A binder to this site must engage a polar surface that water already serves well. The target, a bacterial anti-sigma factor antagonist, presents an acidic helix end beside arginine-bearing strands and short loops, so any group the binder covers may need a new hydrogen-bond partner.

Target sequence: MAQVNRRTVGDVSIVALTGNITIGVGDVVLRGAVQDELNDGSTKILLDLKNVTTIDSSGIGELVSAYTTATNRGAKLKLVNLPPKIHDILAITQLITVFDVYDTEDEAVKSFA

Starting antibody Fv: VH: QVQLQESGPGLVKPSETLSLTCTVSGFSVSSGKQHWVRQAPGKGLEWLGVIDGDGNTNYNTPFTSRLTISVDTSKNQFSLKLSSVTAADTAVYYCARRGHRAFDHWGQGTLVTVSS VL: EIVLTQSPDFQSVTPKEKVTITCRASQSVNNLLHWYQQKPDQSPKLLIKHATTLESGIPSRFSGSGSGTDFTLTINSLEAEDAATYYCQQTYSSQPTFGQGTKLEIK

Structure prediction before any mutation:
Amino acid sequence: MAQVNRRTVGDVSIVALTGNITIGVGDVVLRGAVQDELNDGSTKILLDLKNVTTIDSSGIGELVSAYTTATNRGAKLKLVNLPPKIHDILAITQLITVFDVYDTEDEAVKSFA
Amino acid sequence: QVQLQESGPGLVKPSETLSLTCTVSGFSVSSGKQHWVRQAPGKGLEWLGVIDGDGNTNYNTPFTSRLTISVDTSKNQFSLKLSSVTAADTAVYYCARRGHRAFDHWGQGTLVTVSS
Amino acid sequence: EIVLTQSPDFQSVTPKEKVTITCRASQSVNNLLHWYQQKPDQSPKLLIKHATTLESGIPSRFSGSGSGTDFTLTINSLEAEDAATYYCQQTYSSQPTFGQGTKLEIK
Repeated sequence: MAQVNRRTVGDVSIVALTGNITIGVGDVVLRGAVQDELNDGSTKILLDLKNVTTIDSSGIGELVSAYTTATNRGAKLKLVNLPPKIHDILAITQLITVFDVYDTEDEAVKSFA
Repeated sequence: QVQLQESGPGLVKPSETLSLTCTVSGFSVSSGKQHWVRQAPGKGLEWLGVIDGDGNTNYNTPFTSRLTISVDTSKNQFSLKLSSVTAADTAVYYCARRGHRAFDHWGQGTLVTVSS
Repeated sequence: EIVLTQSPDFQSVTPKEKVTITCRASQSVNNLLHWYQQKPDQSPKLLIKHATTLESGIPSRFSGSGSGTDFTLTINSLEAEDAATYYCQQTYSSQPTFGQGTKLEIK
């Protein structure tokens, strides 16, 4: 089961995801969370994946779709705190280079400047 | 500059429908989240509902059966309809824009009195 | 529903004094807690967003602190024009809620 926790640092919107980003539930939660931020006028969105347990092909597709949608709306979407398993999955699928990925929230927040 | 302006009848009879329009300028009504808030005389602020850029609405739970929020993009307006009103619905009604999760711009408010 | 409880309901204060208003949430709202000032016959005006961020054009004597469930609005050297009702608001949940308000009056 996927959950969303939201906060801000300056003008950066932090969207923390917990659990499985998988077909049927987690992918829908991810899509809704990013759409909500964009509809709220956010232009700097940071997805915190520290507590993500697993991601499947639907979740990966939704990450790409979220990144593309944000870019098309003139926003920037970045990732932070990838667990090793999630990093490896993105690396194997050759998507790790598509995203702007950071090891710490402080580095990610500074990168939006 | 961002501005919001409420308009509509100031007096509504009990059991009828309260209908208000918010005209916005300085931004597209389809951009962001647009809210209605009310305040009964001498009382606090009460959130009524929201419409977002995709047309999705969310209403405060006690109002779900009576409240409709809609948007007219051609006029850059969004609207409130509250059916079956009583004296308890007498209040100042505000429209407000939500940006970065705070209500950063408010209309001036319009008093609606429900009286026979 | 997330209930916000402000304290005090009313406070009569002398100019130039420090004023502290608290807001307690029934569950965590992270930093998605905002403060509004409402003067008589006026619409609310955003003072502080995201618990601590001063809105553009708001005097620096206003500040906000807190996260989670306990929040504070501080006015460091009250001025006469600060007489108003102050509301906290959370937008963490899909059902935004306001505190009951704190009315400040000048002695």

All structures and outcomes here come from computer predictions, with no laboratory measurement behind them. Each candidate is compared with the parent, the best design so far. Binder residues are labelled VH or VL, and numbering runs sequentially along each chain.

### VH Lys33→Arg

VH Lys33, in CDR-H1, rests against target Asn39. With arginine here, the candidate scores below the parent. It yields no reliable pose, so the cause is unclear, but keeping the positive charge is evidently not enough.

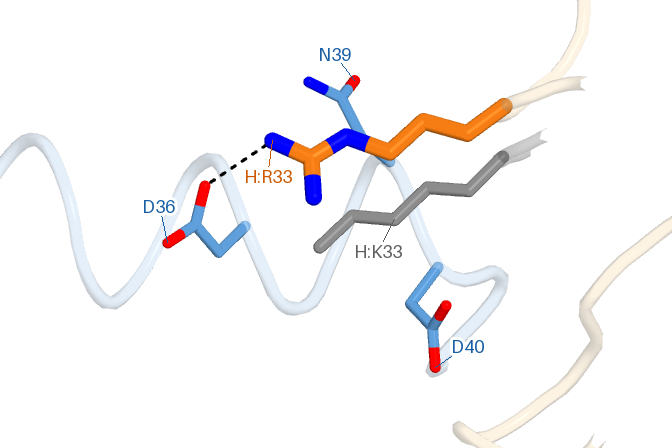
VH Lys33→Arg beside target Asp36, Asn39 and Asp40, with the old side chain gray, the new one orange and target residues blue. These views use one predicted model apiece and draw its polar contacts as dashes; the text counts only contacts that most of the models share.

### VH His100→Pro

In CDR-H3, VH His100 pairs its backbone with that of target Asp40 and hydrogen-bonds to the Gly41 backbone. Proline is predicted to weaken binding. The pose is uncertain, but proline's constrained ring and missing amide hydrogen could disrupt the pairing.

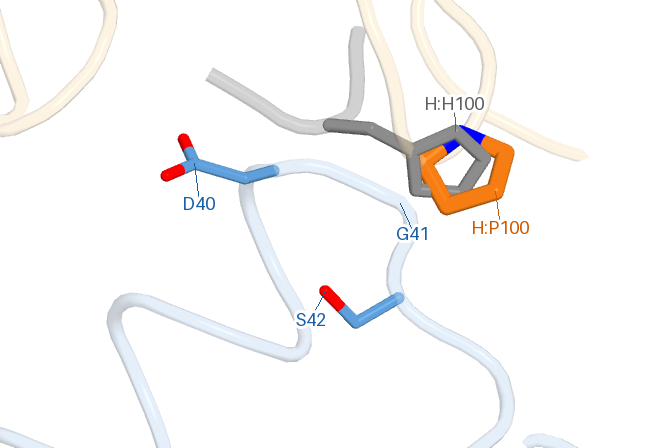
VH His100→Pro with target Asp40, Gly41 and Ser42.

### VH Gly99→Met

VH Gly99 only grazes target Asp40. Methionine scores far above the parent and is carried forward. It lies against target Gly41, whose lack of a side chain probably lets the flexible, nonpolar methionine settle close to the backbone.

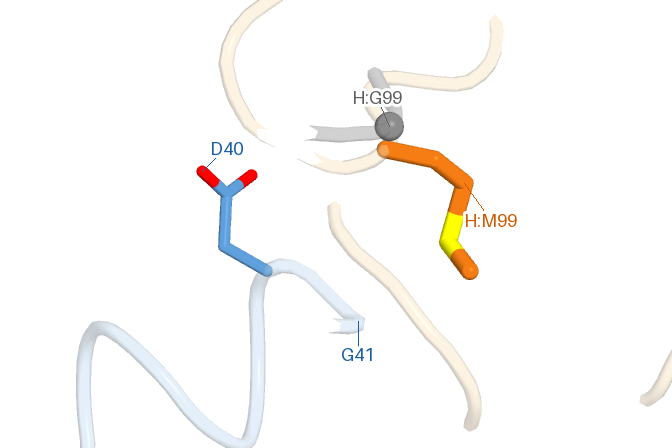
VH Gly99→Met with target Asp40 and Gly41.

### VL Tyr92→Ser

VL Tyr92, in CDR-L3, brushes target Asn5 and Arg6. This replacement is predicted to weaken binding. Serine holds no lasting contact, which suggests that it is too short to reach the strand.

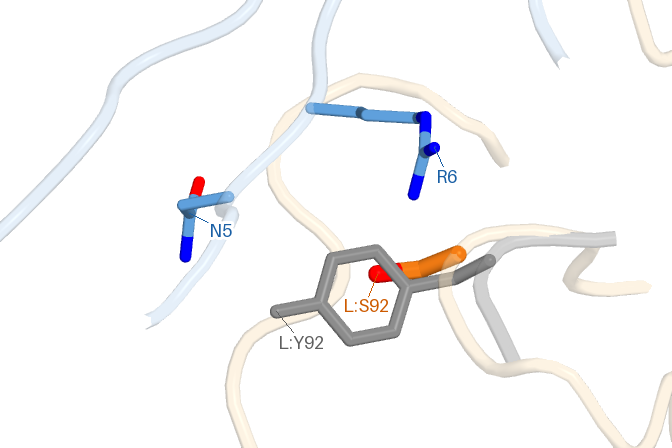
VL Tyr92→Ser near target Asn5 and Arg6.

### VH Asp52→Gly

VH Asp52, in CDR-H2, makes marginal contact with target Asn39. The glycine candidate scores below the parent. Glycine has no stable contact, and both VH Lys33 and VH Asp54 lose their hold on Asn39, although VL Tyr92 gains a hydrogen bond to target Asn5. A side chain here may help organize its neighbours.

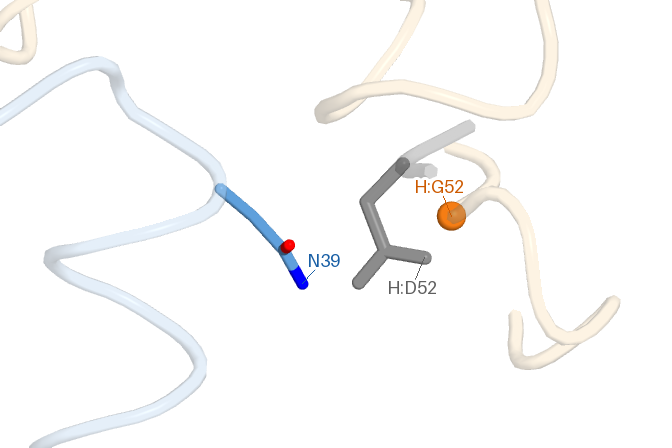
VH Asp52→Gly beside target Asn39.

### VH Gly32→Thr

VH Gly32, in CDR-H1, sits just within reach of target Asn39. Predicted binding weakens with threonine. It skims target Asn39 and Gly41, while VH Lys33 gains a backbone pairing with Asn39. These contacts do not explain the loss, though the loop may need glycine's flexibility.

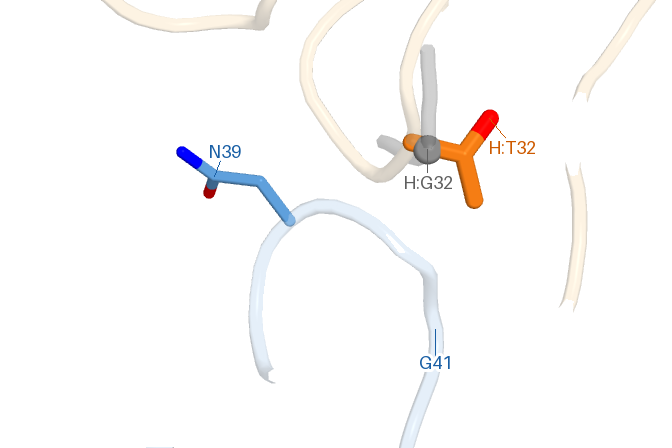
VH Gly32→Thr with target Asn39 and Gly41.

### VH His100→Glu

In the current parent, VH His100 pairs with the backbone of target Asp40 and leans on Ser42. Glutamate scores far below it. No dependable pose emerges, but repulsion from target Asp11 and Asp40 is a plausible cause.

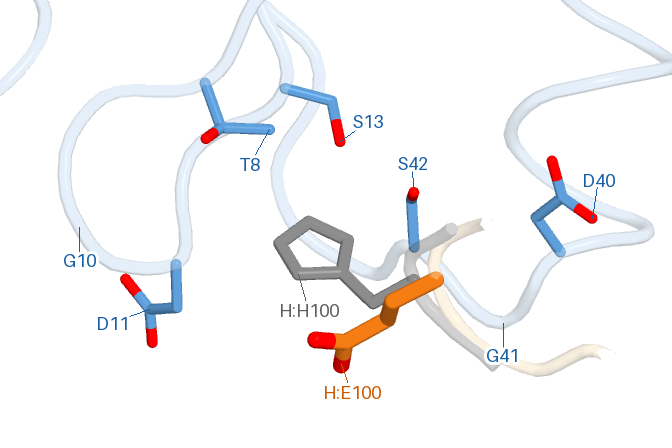
VH His100→Glu among target Thr8, Gly10, Asp11, Ser13, Asp40, Gly41 and Ser42.

### VH Asp52→Tyr

Here an aromatic ring replaces VH Asp52, which lightly touches target Asn39. Binding is predicted to weaken sharply. The candidate cannot be placed with confidence, so crowding by the ring is only a possible explanation.

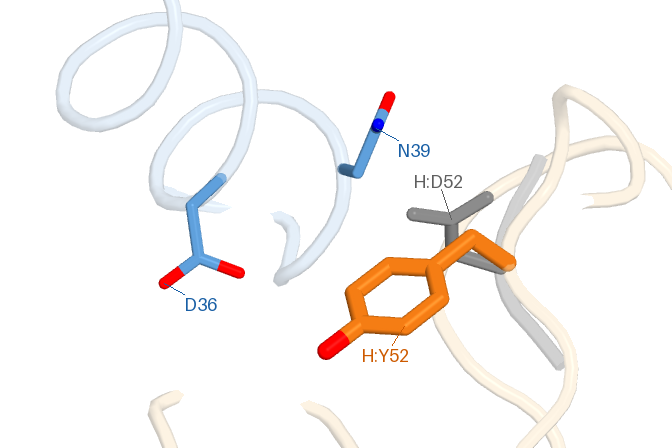
VH Asp52→Tyr, overlaid on the parent's pose, with target Asp36 and Asn39.

### VH Arg98→Gln

VH Arg98, in CDR-H3, forms a salt bridge with target Asp40. Glutamine is predicted to strengthen binding, and this candidate becomes the parent. A neutral hydrogen bond to Asp40 replaces the bridge. Stripping water from a charged group is costly, so the amide may serve the same partner more cheaply.

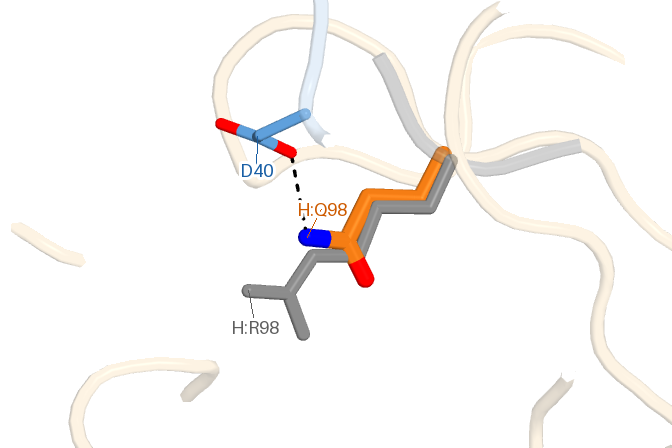
VH Arg98→Gln beside target Asp40.

### VH Gly32→Leu

VH Gly32 now lies at the fringe of target Asn39, Asp40 and Gly41. Leucine scores below the parent. It presses on Asp40, and VH Lys33 and VH His100 gain backbone hydrogen bonds, but VH Asp52 loses its contacts with Asn39 and VH Lys33 its packing against Asp40. As with threonine, added bulk may distort the loop.

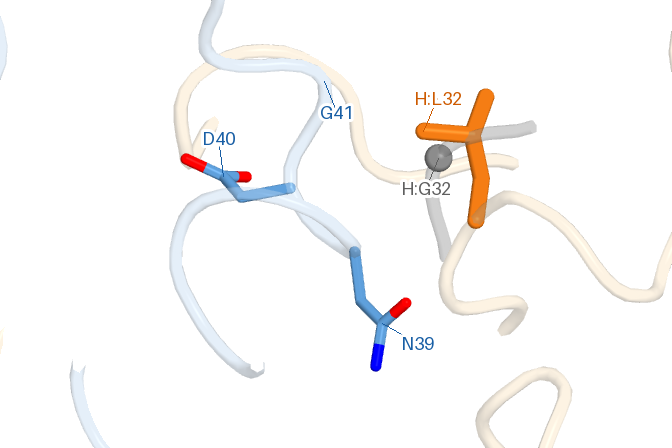
VH Gly32→Leu with target Asn39, Asp40 and Gly41.

### VH Asp54→Asn

VH Asp54, in CDR-H2, hydrogen-bonds to target Asn39. Its amide counterpart is predicted to weaken binding. Asparagine merely brushes target Gln35 and Asn39. The two side chains are similar in shape, so the carboxylate's strength as a hydrogen-bond acceptor probably matters.

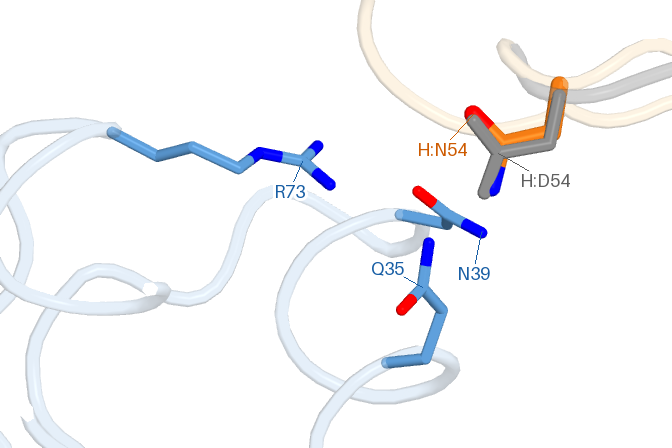
VH Asp54→Asn near target Gln35, Asn39 and Arg73.

### VL Tyr92→Gln

VL Tyr92 still makes only glancing contact with target Asn5 and Arg6. Glutamine scores above the parent and is kept. It rests on Arg6 and hydrogen-bonds to that residue's backbone, apparently combining the reach serine lacks with more flexibility than tyrosine. Elsewhere, VH His100 gains a backbone hydrogen bond to target Asp40, while VH Lys33 stops packing there and VL Asn30 loses its bond to Asn5.

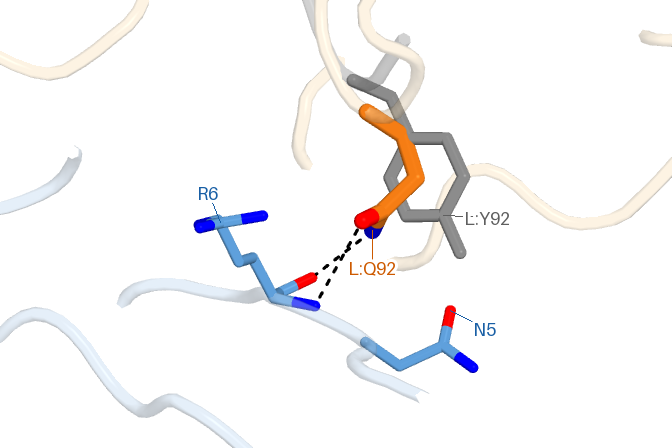
VL Tyr92→Gln with target Asn5 and Arg6.

### VH Asp52→Tyr on the current parent

VH Asp52 now hydrogen-bonds to target Asn39 and packs against it. In this setting, tyrosine scores far below the parent. It only grazes target Asp36, and VH Asp54 also loses its bond to Asn39, suggesting that the ring disrupts this polar cluster. A new salt bridge from VH Lys33 to target Asp40 does not compensate, nor do bonds from VL Asn30 and VL Gln92 to target Asn5.

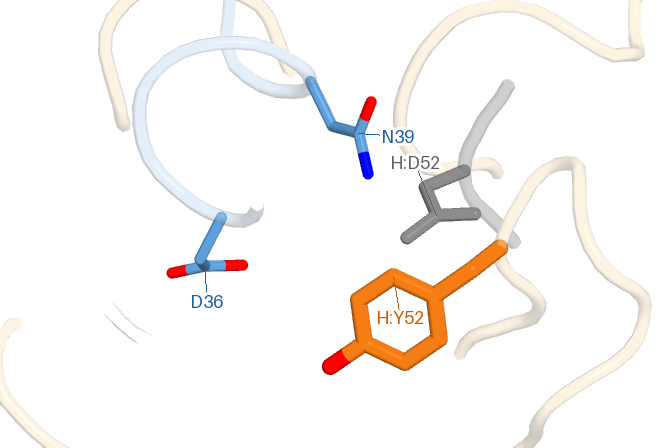
VH Asp52→Tyr beside target Asp36 and Asn39.

### VH His100→Arg

At this stage, VH His100 holds target Asp40 through backbone hydrogen bonds. Arginine is predicted to strengthen binding and is carried forward. It keeps those bonds, lies along target Asp11, and hydrogen-bonds to Ser13 and the backbones of Gly10 and Val12. VL Asn30 also regains its bond to target Asn5. Arginine's length and fan of donors probably let it tie the target's loop to the helix end.

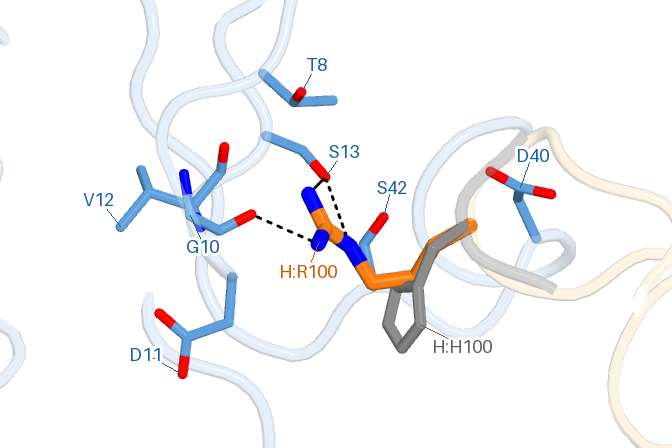
VH His100→Arg among target Thr8, Gly10, Asp11, Val12, Ser13, Asp40 and Ser42.

### VH Arg100→Lys

VH Arg100 spans from target Asp40 to the stretch between Gly10 and Ser13. Lysine scores below it. Backbone pairing with Asp40 survives and lysine settles against target Gly41, but the contacts along that stretch vanish, as does the bond from VH Asp52 to target Asn39. The guanidinium's geometry seems to matter beyond its charge.

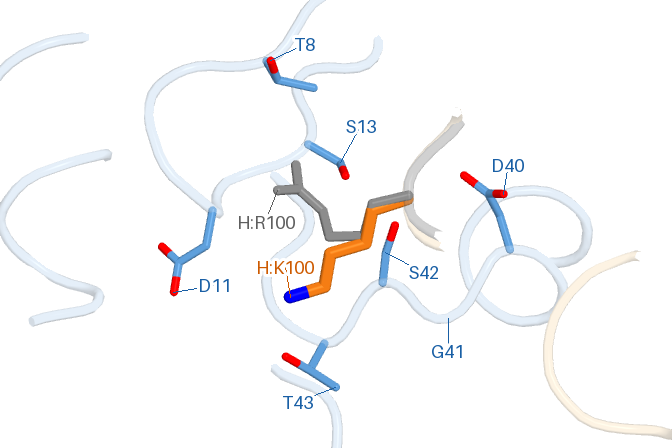
VH Arg100→Lys among target Thr8, Asp11, Ser13, Asp40, Gly41, Ser42 and Thr43.

### VH Asp54→Leu

This replacement puts a nonpolar side chain where VH Asp54 hydrogen-bonds to target Asn39. Predicted binding weakens. Leucine finds no persistent contact, and VH Asp52 loses its own bond to Asn39. As with asparagine, the likely cost is the loss of a strong acceptor.

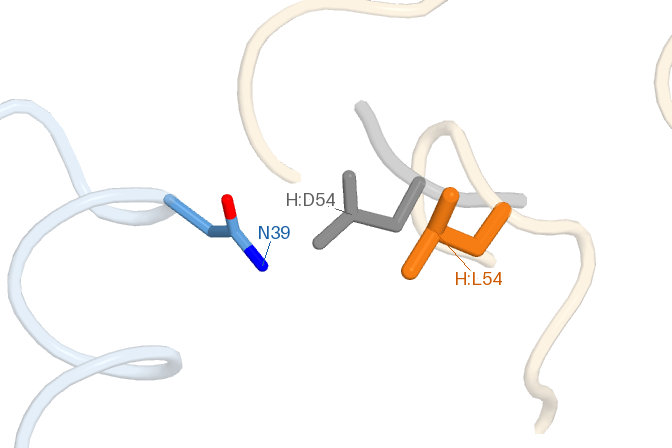
VH Asp54→Leu beside target Asn39.

### VH Asp52→Ser

VH Asp52 hydrogen-bonds to target Asn39. The serine candidate scores about level with the parent, which is retained. Serine only skims Asn39, and VH Arg100 loses its bond to the target Val12 backbone. Taken with glycine and tyrosine, this suggests that a small polar side chain matters more here than a particular bond.

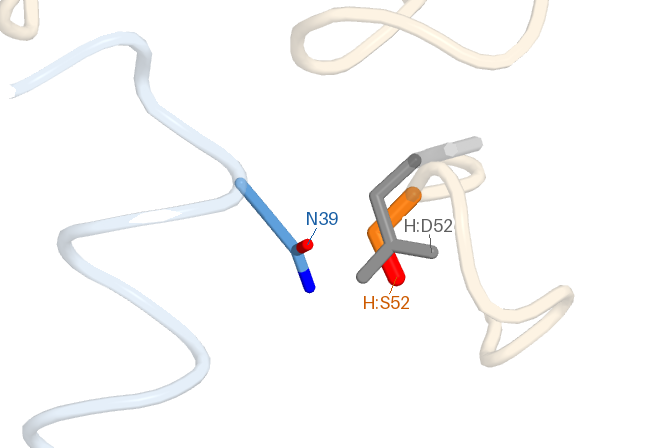
VH Asp52→Ser near target Asn39.

### VL Asn30→Ser

VL Asn30, in CDR-L1, hydrogen-bonds to target Asn5 and the Arg6 backbone, and rests against Arg7. Predicted binding is essentially unchanged with serine, and the parent stays. Only the bond to the Arg6 backbone remains, so the other contacts may contribute little.

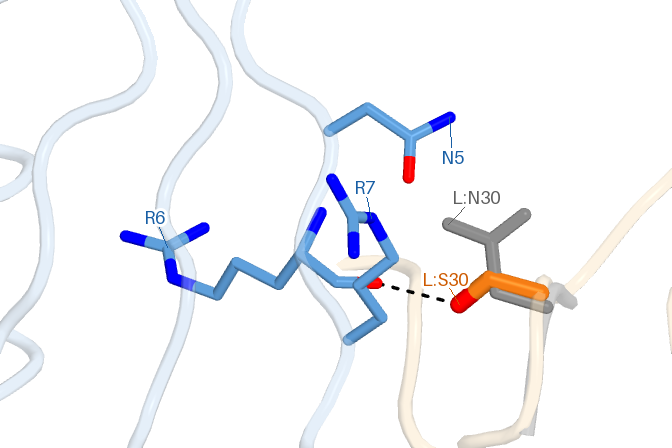
VL Asn30→Ser with target Asn5, Arg6 and Arg7.

### What the predictions favor

The best design carries VH Arg98→Gln, VH Gly99→Met, VH His100→Arg and VL Tyr92→Gln. It scores far above the starting Fv, and its interface is modelled with confidence.

Its sequence: VH: QVQLQESGPGLVKPSETLSLTCTVSGFSVSSGKQHWVRQAPGKGLEWLGVIDGDGNTNYNTPFTSRLTISVDTSKNQFSLKLSSVTAADTAVYYCARQMRRAFDHWGQGTLVTVSS VL: EIVLTQSPDFQSVTPKEKVTITCRASQSVNNLLHWYQQKPDQSPKLLIKHATTLESGIPSRFSGSGSGTDFTLTINSLEAEDAATYYCQQTQSSQPTFGQGTKLEIK

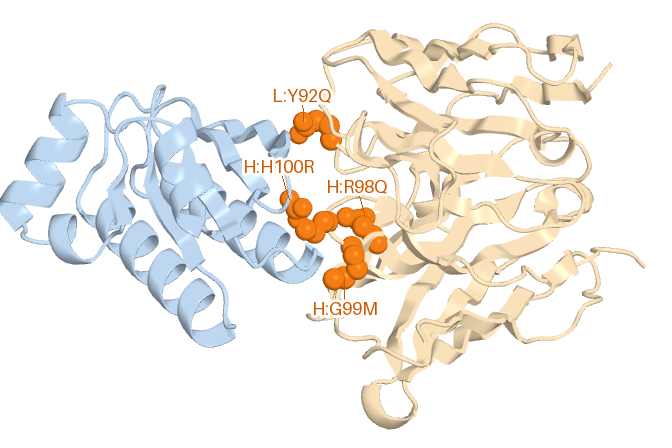
The whole final complex, with the target pale blue, the binder pale orange and side chains that differ from the start as orange spheres.

The predictions favor a CDR-H3 that grips the end of the target helix. That means a neutral amide at VH 98 for target Asp40, methionine at VH 99 against Gly41, and arginine at VH 100 to reach from Asp40 to the Gly10–Ser13 stretch. VH Arg101 adds salt bridges to target Asp36, Glu37 and Asp40, though no candidate tests its contribution.

Around target Asn39, the preferred residues are aspartate at VH 54, aspartate or serine at VH 52, and glycine at VH 32. Lysine is favored over arginine at VH 33, where it finally bridges to target Asp36. Along the target strand, glutamine at VL 92 and either asparagine or serine at VL 30 bond to the Arg6 backbone, while the unvaried VL Asn31, Leu32 and His50 cover target Arg6 and Thr8.

The predictions most strongly disfavor glutamate at VH 100 and tyrosine at VH 52. They also argue against proline at VH 100, glycine at VH 52, bulk at VH 32, serine at VL 92 and loss of the carboxylate at VH 54. Despite its acidic helix, this site appears to reward side chains with the right reach and hydrogen-bond geometry more than positive charge alone.